User: The target is a bacterial type II toxin-antitoxin system RelE/ParE family toxin.

Target sequence: MAWRVEFSTPASEELFSLDVAVQRRIAKYLRDRISTEKDPRRFGKPLLGDKKGLWCYRVGDYRLISLIKESVKIVTIFRVGHRRNIYD

Starting nanobody, numbered sequentially along the chain: QVQLVESGGGLVQAGGSLRLSCAVSGRTSSTNVMGWFRQAPGKEREFVAGISWSDGSTYVADSAKGRFTISRDNAKNSVYLQMDSLKPEDTALYYCAAGRFRSEDLAGFPSLYNYWGQGTQVTVSS

This is the structural model for those sequences.
């Protein structure tokens, strides 16, 4: 069973604000690497410190902050933003 | 309020064709991409095809490539799914959906869609 990707409402709004070219790059990344039969942790990196338990994917200058829900095989993206803004 | 009404479903023999329609009414100015999804009993909802209202760009699931064509008619506020070479495994309830995202490449992510129709049944007999 393939992993599914979901977006929180705030992440959806952040995604909608991006240029269509960036949306296309993010979509391709998610389809090709994350929404597959394979473990989504083979890409990206865990976050540390006060963000422990979260996972970050990199798509060019953009970052996808996510929670990996093993029991239901869902990666939930709850932040989408430029690397310079995503941690503020 | 945005409303989506699917039609054109029915019973068809394998190898046959059907054309589904999705009539869109209400406040569609914020709706940028339309998608077709399907769900067979006991299975998860599956993406079929998506289309951008603005330029007609499409994204079609691998399972539908070469057999299904999505199109739009801006004057009629309608989206169509032409289904050819139908197989028994295409039997499902087909849903039309509308989203505010701008790239049809995102059409495969159901959580991005804001509006959903009630579905139209397609049954393909062997």

Expert: All structures and binding effects discussed here are computed predictions rather than experimental measurements.

User: Binder L112, in CDR3, nestles among target F7, S12, L15 and F16. What does L112P do?

Expert: It is predicted to be strongly deleterious, and the complex cannot be modelled reliably. Proline probably fills this largely hydrophobic patch poorly and constrains the loop's backbone. The starting design remains the parent.

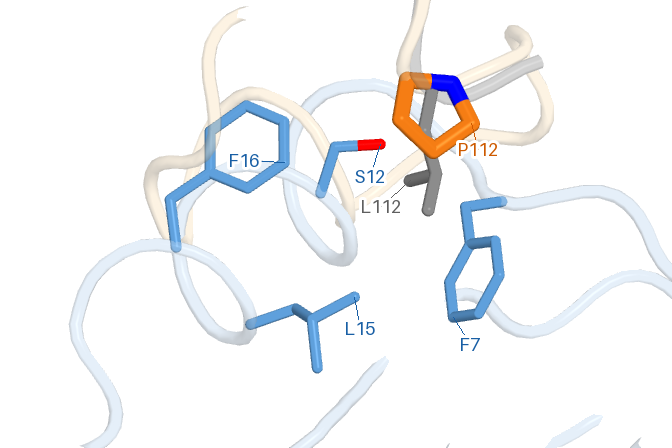
L112P, overlaid on the parent's pose beside target F7, S12, L15 and F16, with the old side chain gray, the new one orange and target residues blue. Throughout, dashed lines are the polar contacts of just the one model drawn; some don't hold up in repeat predictions, and the text doesn't count them.

User: What about S103A? This CDR3 serine only grazes target V20, Q23 and R24.

Expert: The edit is predicted to be beneficial and becomes the parent. A103 rests against target Q23 and R24, and its backbone hydrogen-bonds to Q23. Nearby, binder R102 gains contact with target V20, and binder D105 switches its salt bridge from target R24 to R31. Dropping the hydroxyl may let the loop settle closer to the helix.

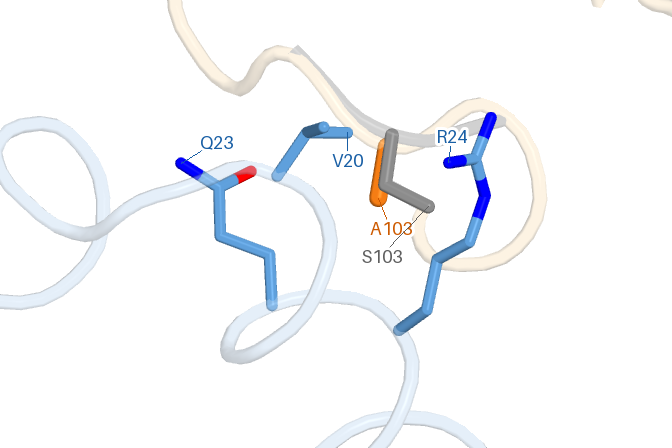
S103A with target V20, Q23 and R24.

User: Binder R102, in CDR3, hydrogen-bonds to the backbone of target L18, touches D19 and V20, and bonds to Q23 through its own backbone. How does R102W fare?

Expert: The prediction is strongly deleterious, with no dependable binding arrangement. A rigid, bulky indole probably cannot reproduce arginine's flexible reach to the target backbone. The parent stays.

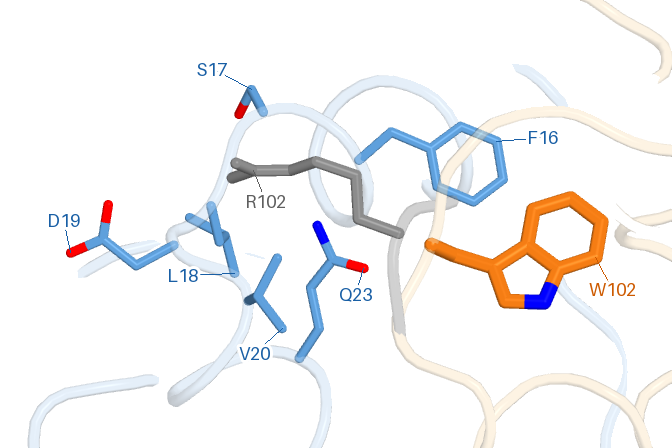
R102W near target F16, L18, D19, V20 and Q23.

User: Consider R100F+F101D+R102H+S111N, all in CDR3. Binder R100 and F101 lean on target F16, R100 pairs with E13, and R102 holds the L18 backbone. Binder S111 touches target E6 and hydrogen-bonds to the F7 backbone.

Expert: This variant is predicted to be strongly deleterious and is dropped. Its placement is too uncertain to read contacts from. Losing a salt bridge and putting a charge beside target F16 could both hurt, but no single edit can be blamed.

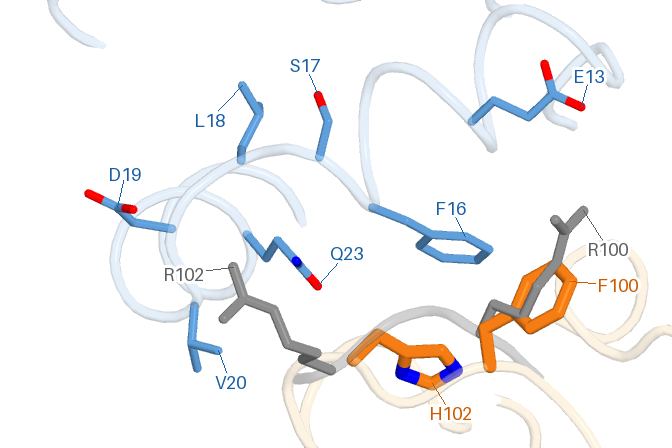
R102H and R100F near target E13, F16, L18 and Q23.

User: And S57N+R102Y+D105Q+N114S? Binder S57 in CDR2 brushes target R24, and N114 in CDR3 brushes F16. R102 still holds target L18, while CDR3's D105 touches R24 and A27 and makes a salt bridge and a backbone hydrogen bond with R31.

Expert: Together they are predicted to be deleterious, so the parent stands. Y102 keeps target V20 and Q23 but loses L18 and D19. Q105 hydrogen-bonds to target R24 and gives up R31. N57 remains peripheral, and S114 has no lasting contact. The lost backbone bond and salt bridge are plausible costs, though they are not separated here.

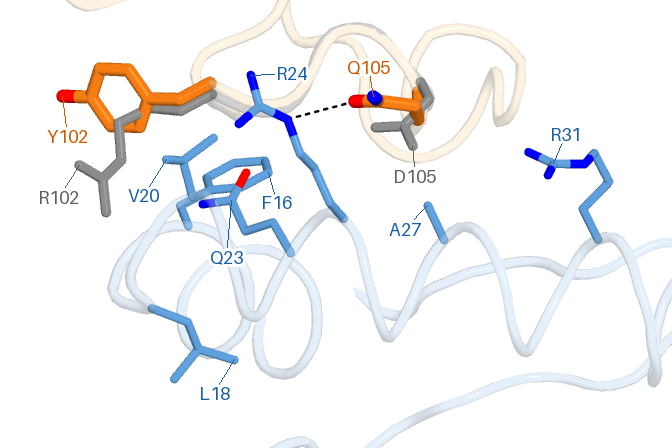
R102Y and D105Q with target L18, V20, Q23, R24 and R31.

User: What happens with D105E+G108Y+F109Y+N114E, all in CDR3? Binder D105 pairs with target R31, G108 makes no consistent contact, F109 lies against V5, F7 and L30, and N114 skims F16.

Expert: The combination is predicted to be beneficial, and all four edits enter the parent. E105 forms a salt bridge with target R24, while Y108 lies along R31 and hydrogen-bonds to it. Y109 keeps the old hydrophobic contacts, adds target R31 and hydrogen-bonds to S35. E114 stays clear of the target. Tyrosine can combine ring packing with a polar bond, which may help, but the credit belongs to the set.

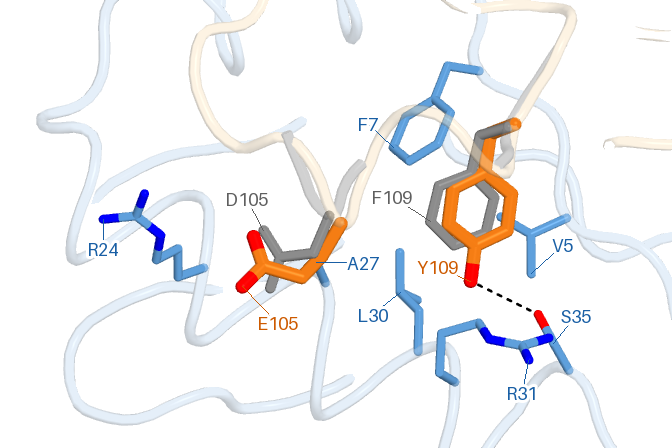
F109Y and D105E with target V5, F7, R24, L30, R31 and S35.

User: How does L112I compare? The binder's leucine contacts target F7, S12, L15 and F16.

Expert: It is predicted to be strongly deleterious and is not kept. I112 retains target F7, S12 and F16 but no longer reaches L15, and binder Y59 and Y109 lose contacts with target R31. Isoleucine has the same size but branches closer to the backbone, which suggests that this patch selects for shape as well as hydrophobicity.

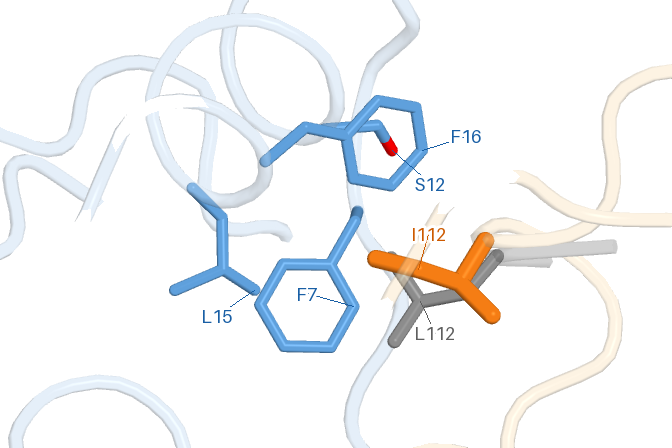
L112I with target F7, S12, L15 and F16.

User: Binder Y108 rests against target R31 and hydrogen-bonds to it. What is the effect of Y108N?

Expert: The predicted effect is about neutral, and the parent keeps Y108. N108 has no persistent target contact, and binder Y109 lets go of target R31 and S35. These contacts apparently contribute little, so the earlier gain probably did not depend on the ring at 108.

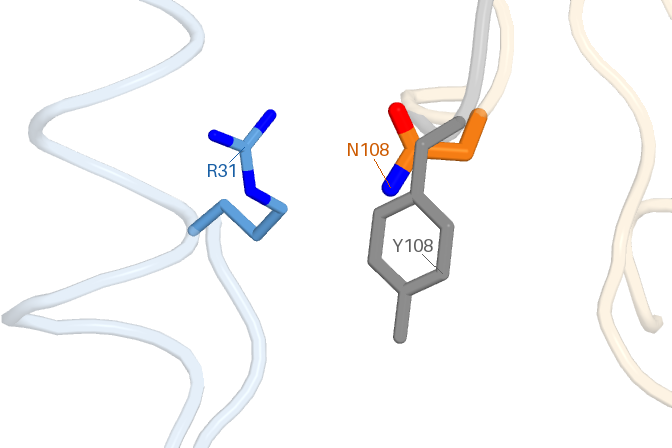
Y108N beside target R31.

User: What about R102F, replacing the binder arginine that engages target L18, D19, V20 and Q23?

Expert: R102F is predicted to be strongly deleterious, leaving the parent unchanged. F102 makes only glancing contact with target V20 and Q23, and binder A103 loses its backbone bond to Q23. A phenyl ring cannot donate a hydrogen bond to the L18 backbone, and losing that tether probably loosens this stretch of the loop.

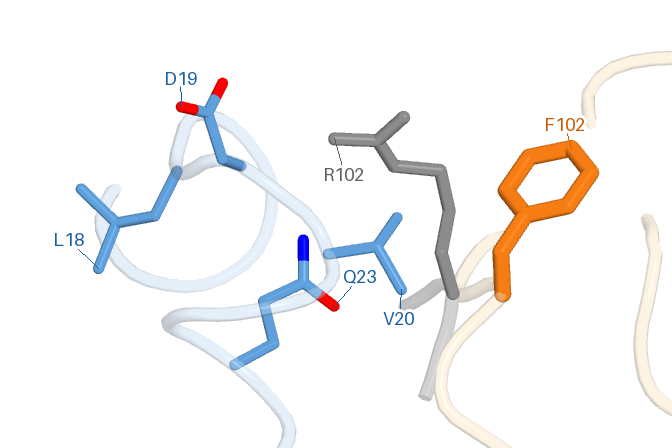
R102F with target L18, D19, V20 and Q23.

User: Take Y59D+R100S+R102K+S111R. Binder Y59 in CDR2 hydrogen-bonds to target R31, R100 leans on F16, R102 holds the L18 backbone, and S111 touches E6 and bonds to the F7 backbone.

Expert: The set is predicted to be strongly deleterious and is discarded. D59 and R111 form salt bridges with target R31 and E6 respectively, and K102 preserves the L18 bond. However, S100 hardly reaches target F16, the F7 backbone bond disappears, and binder L112 loses target S12. The new charge pairs seem unable to make up for a poorer fit. Lysine's own effect remains unknown.

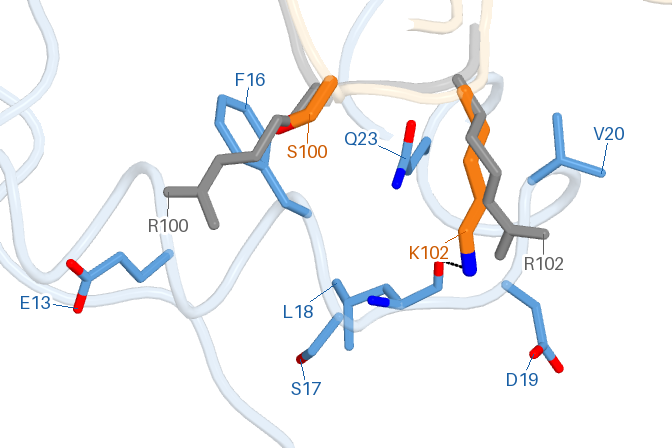
R102K and R100S with target F16, L18, V20 and Q23.

User: How about R100D+F101L+R102L+L112I? Binder R100, F101 and L112 all touch target F16, L112 also meets F7, S12 and L15, and R102 bonds to L18.

Expert: A strongly deleterious effect is predicted, without a trustworthy model of the complex, so the parent is retained. L112I is already costly alone in the predictions. The other edits may add to that by placing an acid near target E13, shrinking a partner of F16 and removing the donor for L18.

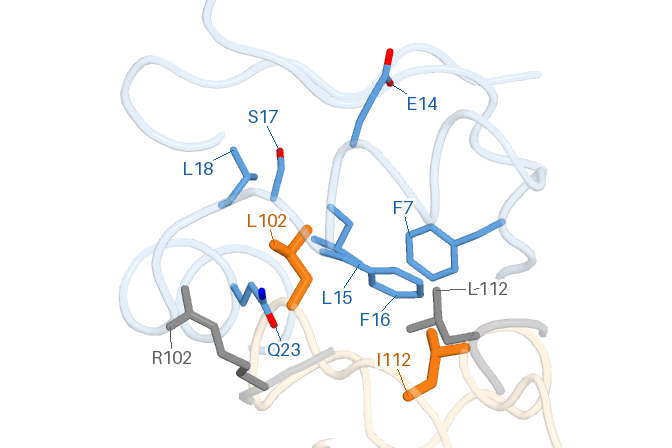
R102L and L112I, overlaid on the parent's pose near target F7, L15, F16, L18 and Q23.

User: And Y59L+R100S+R102Y+S111H? In the parent, these binder residues contact target R31, F16, the L18 backbone and the F7 backbone, respectively, among others.

Expert: This variant is predicted to be strongly deleterious and is set aside. Where it would sit is unclear, so contacts offer no explanation. R102Y also appears in an earlier, milder loss, hinting that the accompanying edits matter, although the parent differs too.

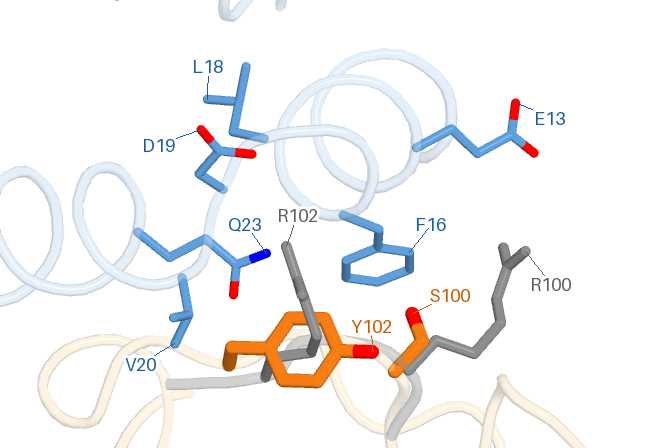
R102Y and R100S, overlaid on the parent's pose near target E13, F16, L18, V20 and Q23.

User: What does L112Y do where the binder's leucine meets target F7, S12, L15 and F16?

Expert: It is predicted to be strongly deleterious, and no convincing bound arrangement emerges. Tyrosine may be too long and polar for the space. Taken with proline and isoleucine, this suggests a close match to leucine, which the parent keeps.

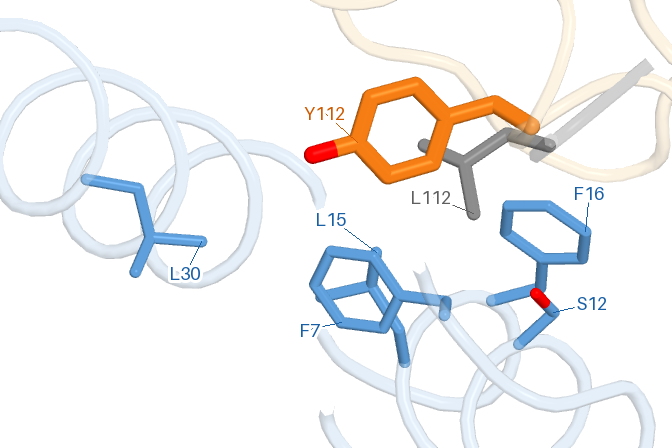
L112Y near target F7, S12, L15, F16 and L30.

User: Binder E104, in CDR3, forms a salt bridge with target R24. How does E104V fare?

Expert: The edit is predicted to be strongly beneficial and joins the parent. V104 makes no stable target contact, and the only addition is a hydrogen bond from binder Y109 to the backbone of target R31. The contacts do not explain so large a gain. With binder E105 already pairing with target R24, a second acid may be redundant, or valine may favor the loop's bound shape.

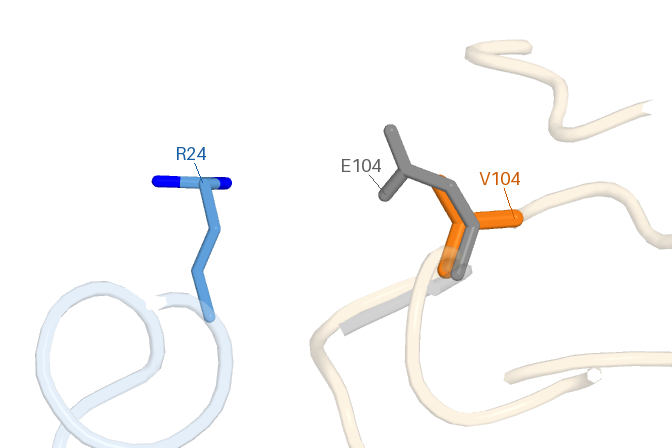
E104V beside target R24.

User: Binder Y109 lies against target V5, F7, L30 and R31, and hydrogen-bonds to S35 and the R31 backbone. What about Y109N?

Expert: The prediction is deleterious, so tyrosine stays. N109 trades all those contacts for a hydrogen bond to the backbone of target V5, and binder Y108 slips off R31. A small amide probably cannot cover the hydrophobic surface that phenylalanine and tyrosine both reach.

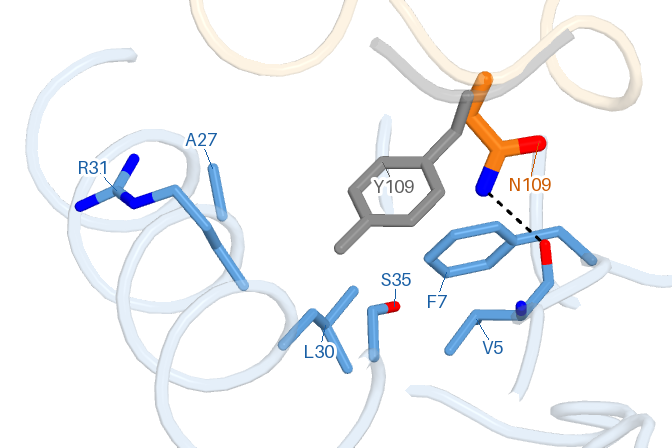
Y109N with target V5, F7, L30, R31 and S35.

User: Binder L106, in CDR3, sits against target L15, Q23 and A27. What does L106Q do?

Expert: L106Q is predicted to be strongly deleterious and is not carried forward. Q106 hydrogen-bonds to target Q23 but loses the leucine's packing. Binder R102 and A103 also lose their bonds to Q23, and R102 releases target L18, despite a few new contacts elsewhere. Leucine likely seats the loop so that its neighbors can make those bonds.

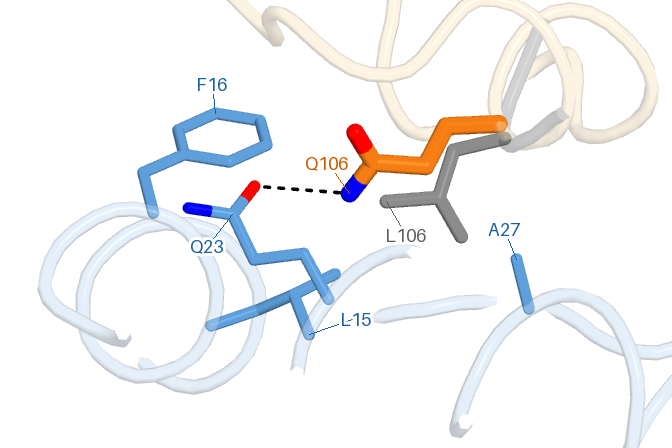
L106Q with target L15, F16, Q23 and A27.

User: Which design is best overall, and what does this target want?

Expert: The best carries S103A+E104V+D105E+G108Y+F109Y+N114E. Compared with the start, that set is predicted to be strongly beneficial, and its interface is modelled with confidence.

Final sequence: QVQLVESGGGLVQAGGSLRLSCAVSGRTSSTNVMGWFRQAPGKEREFVAGISWSDGSTYVADSAKGRFTISRDNAKNSVYLQMDSLKPEDTALYYCAAGRFRAVELAYYPSLYEYWGQGTQVTVSS

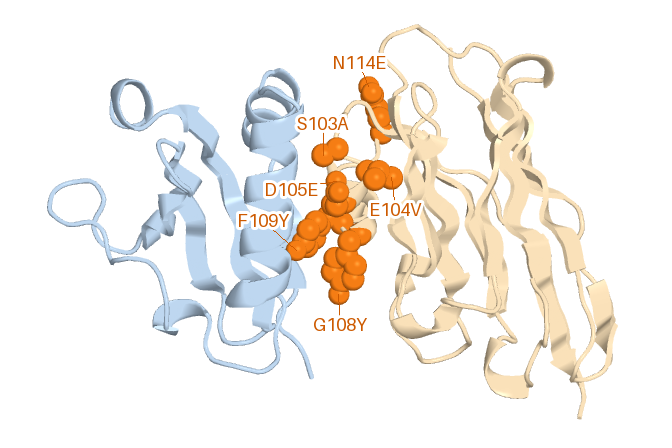
The whole final complex, with the target pale blue, the binder pale orange and side chains that differ from the start as orange spheres.

The predictions favor an interface carried by CDR3. They favor leucine at binder 112 against target F7, S12, L15 and F16, leucine at 106 against L15, Q23 and A27, and an aromatic ring at 109 over V5, F7 and L30. Arginine is preferred at binder 102, where it reaches the target's L18 backbone. Alanine is favored over serine at 103, and valine over glutamate at 104, while 108 tolerates asparagine as well as tyrosine.

The evidence is weaker for binder R100 and F101 at target F16, E105 at R24 and S111 at the F7 backbone, because these positions change only alongside others.

The predictions argue against aromatic replacements at binder 102, small or flexible polar side chains in place of L106 or Y109, and even a subtle change of shape at 112. They also caution against giving up a close fit for extra salt bridges.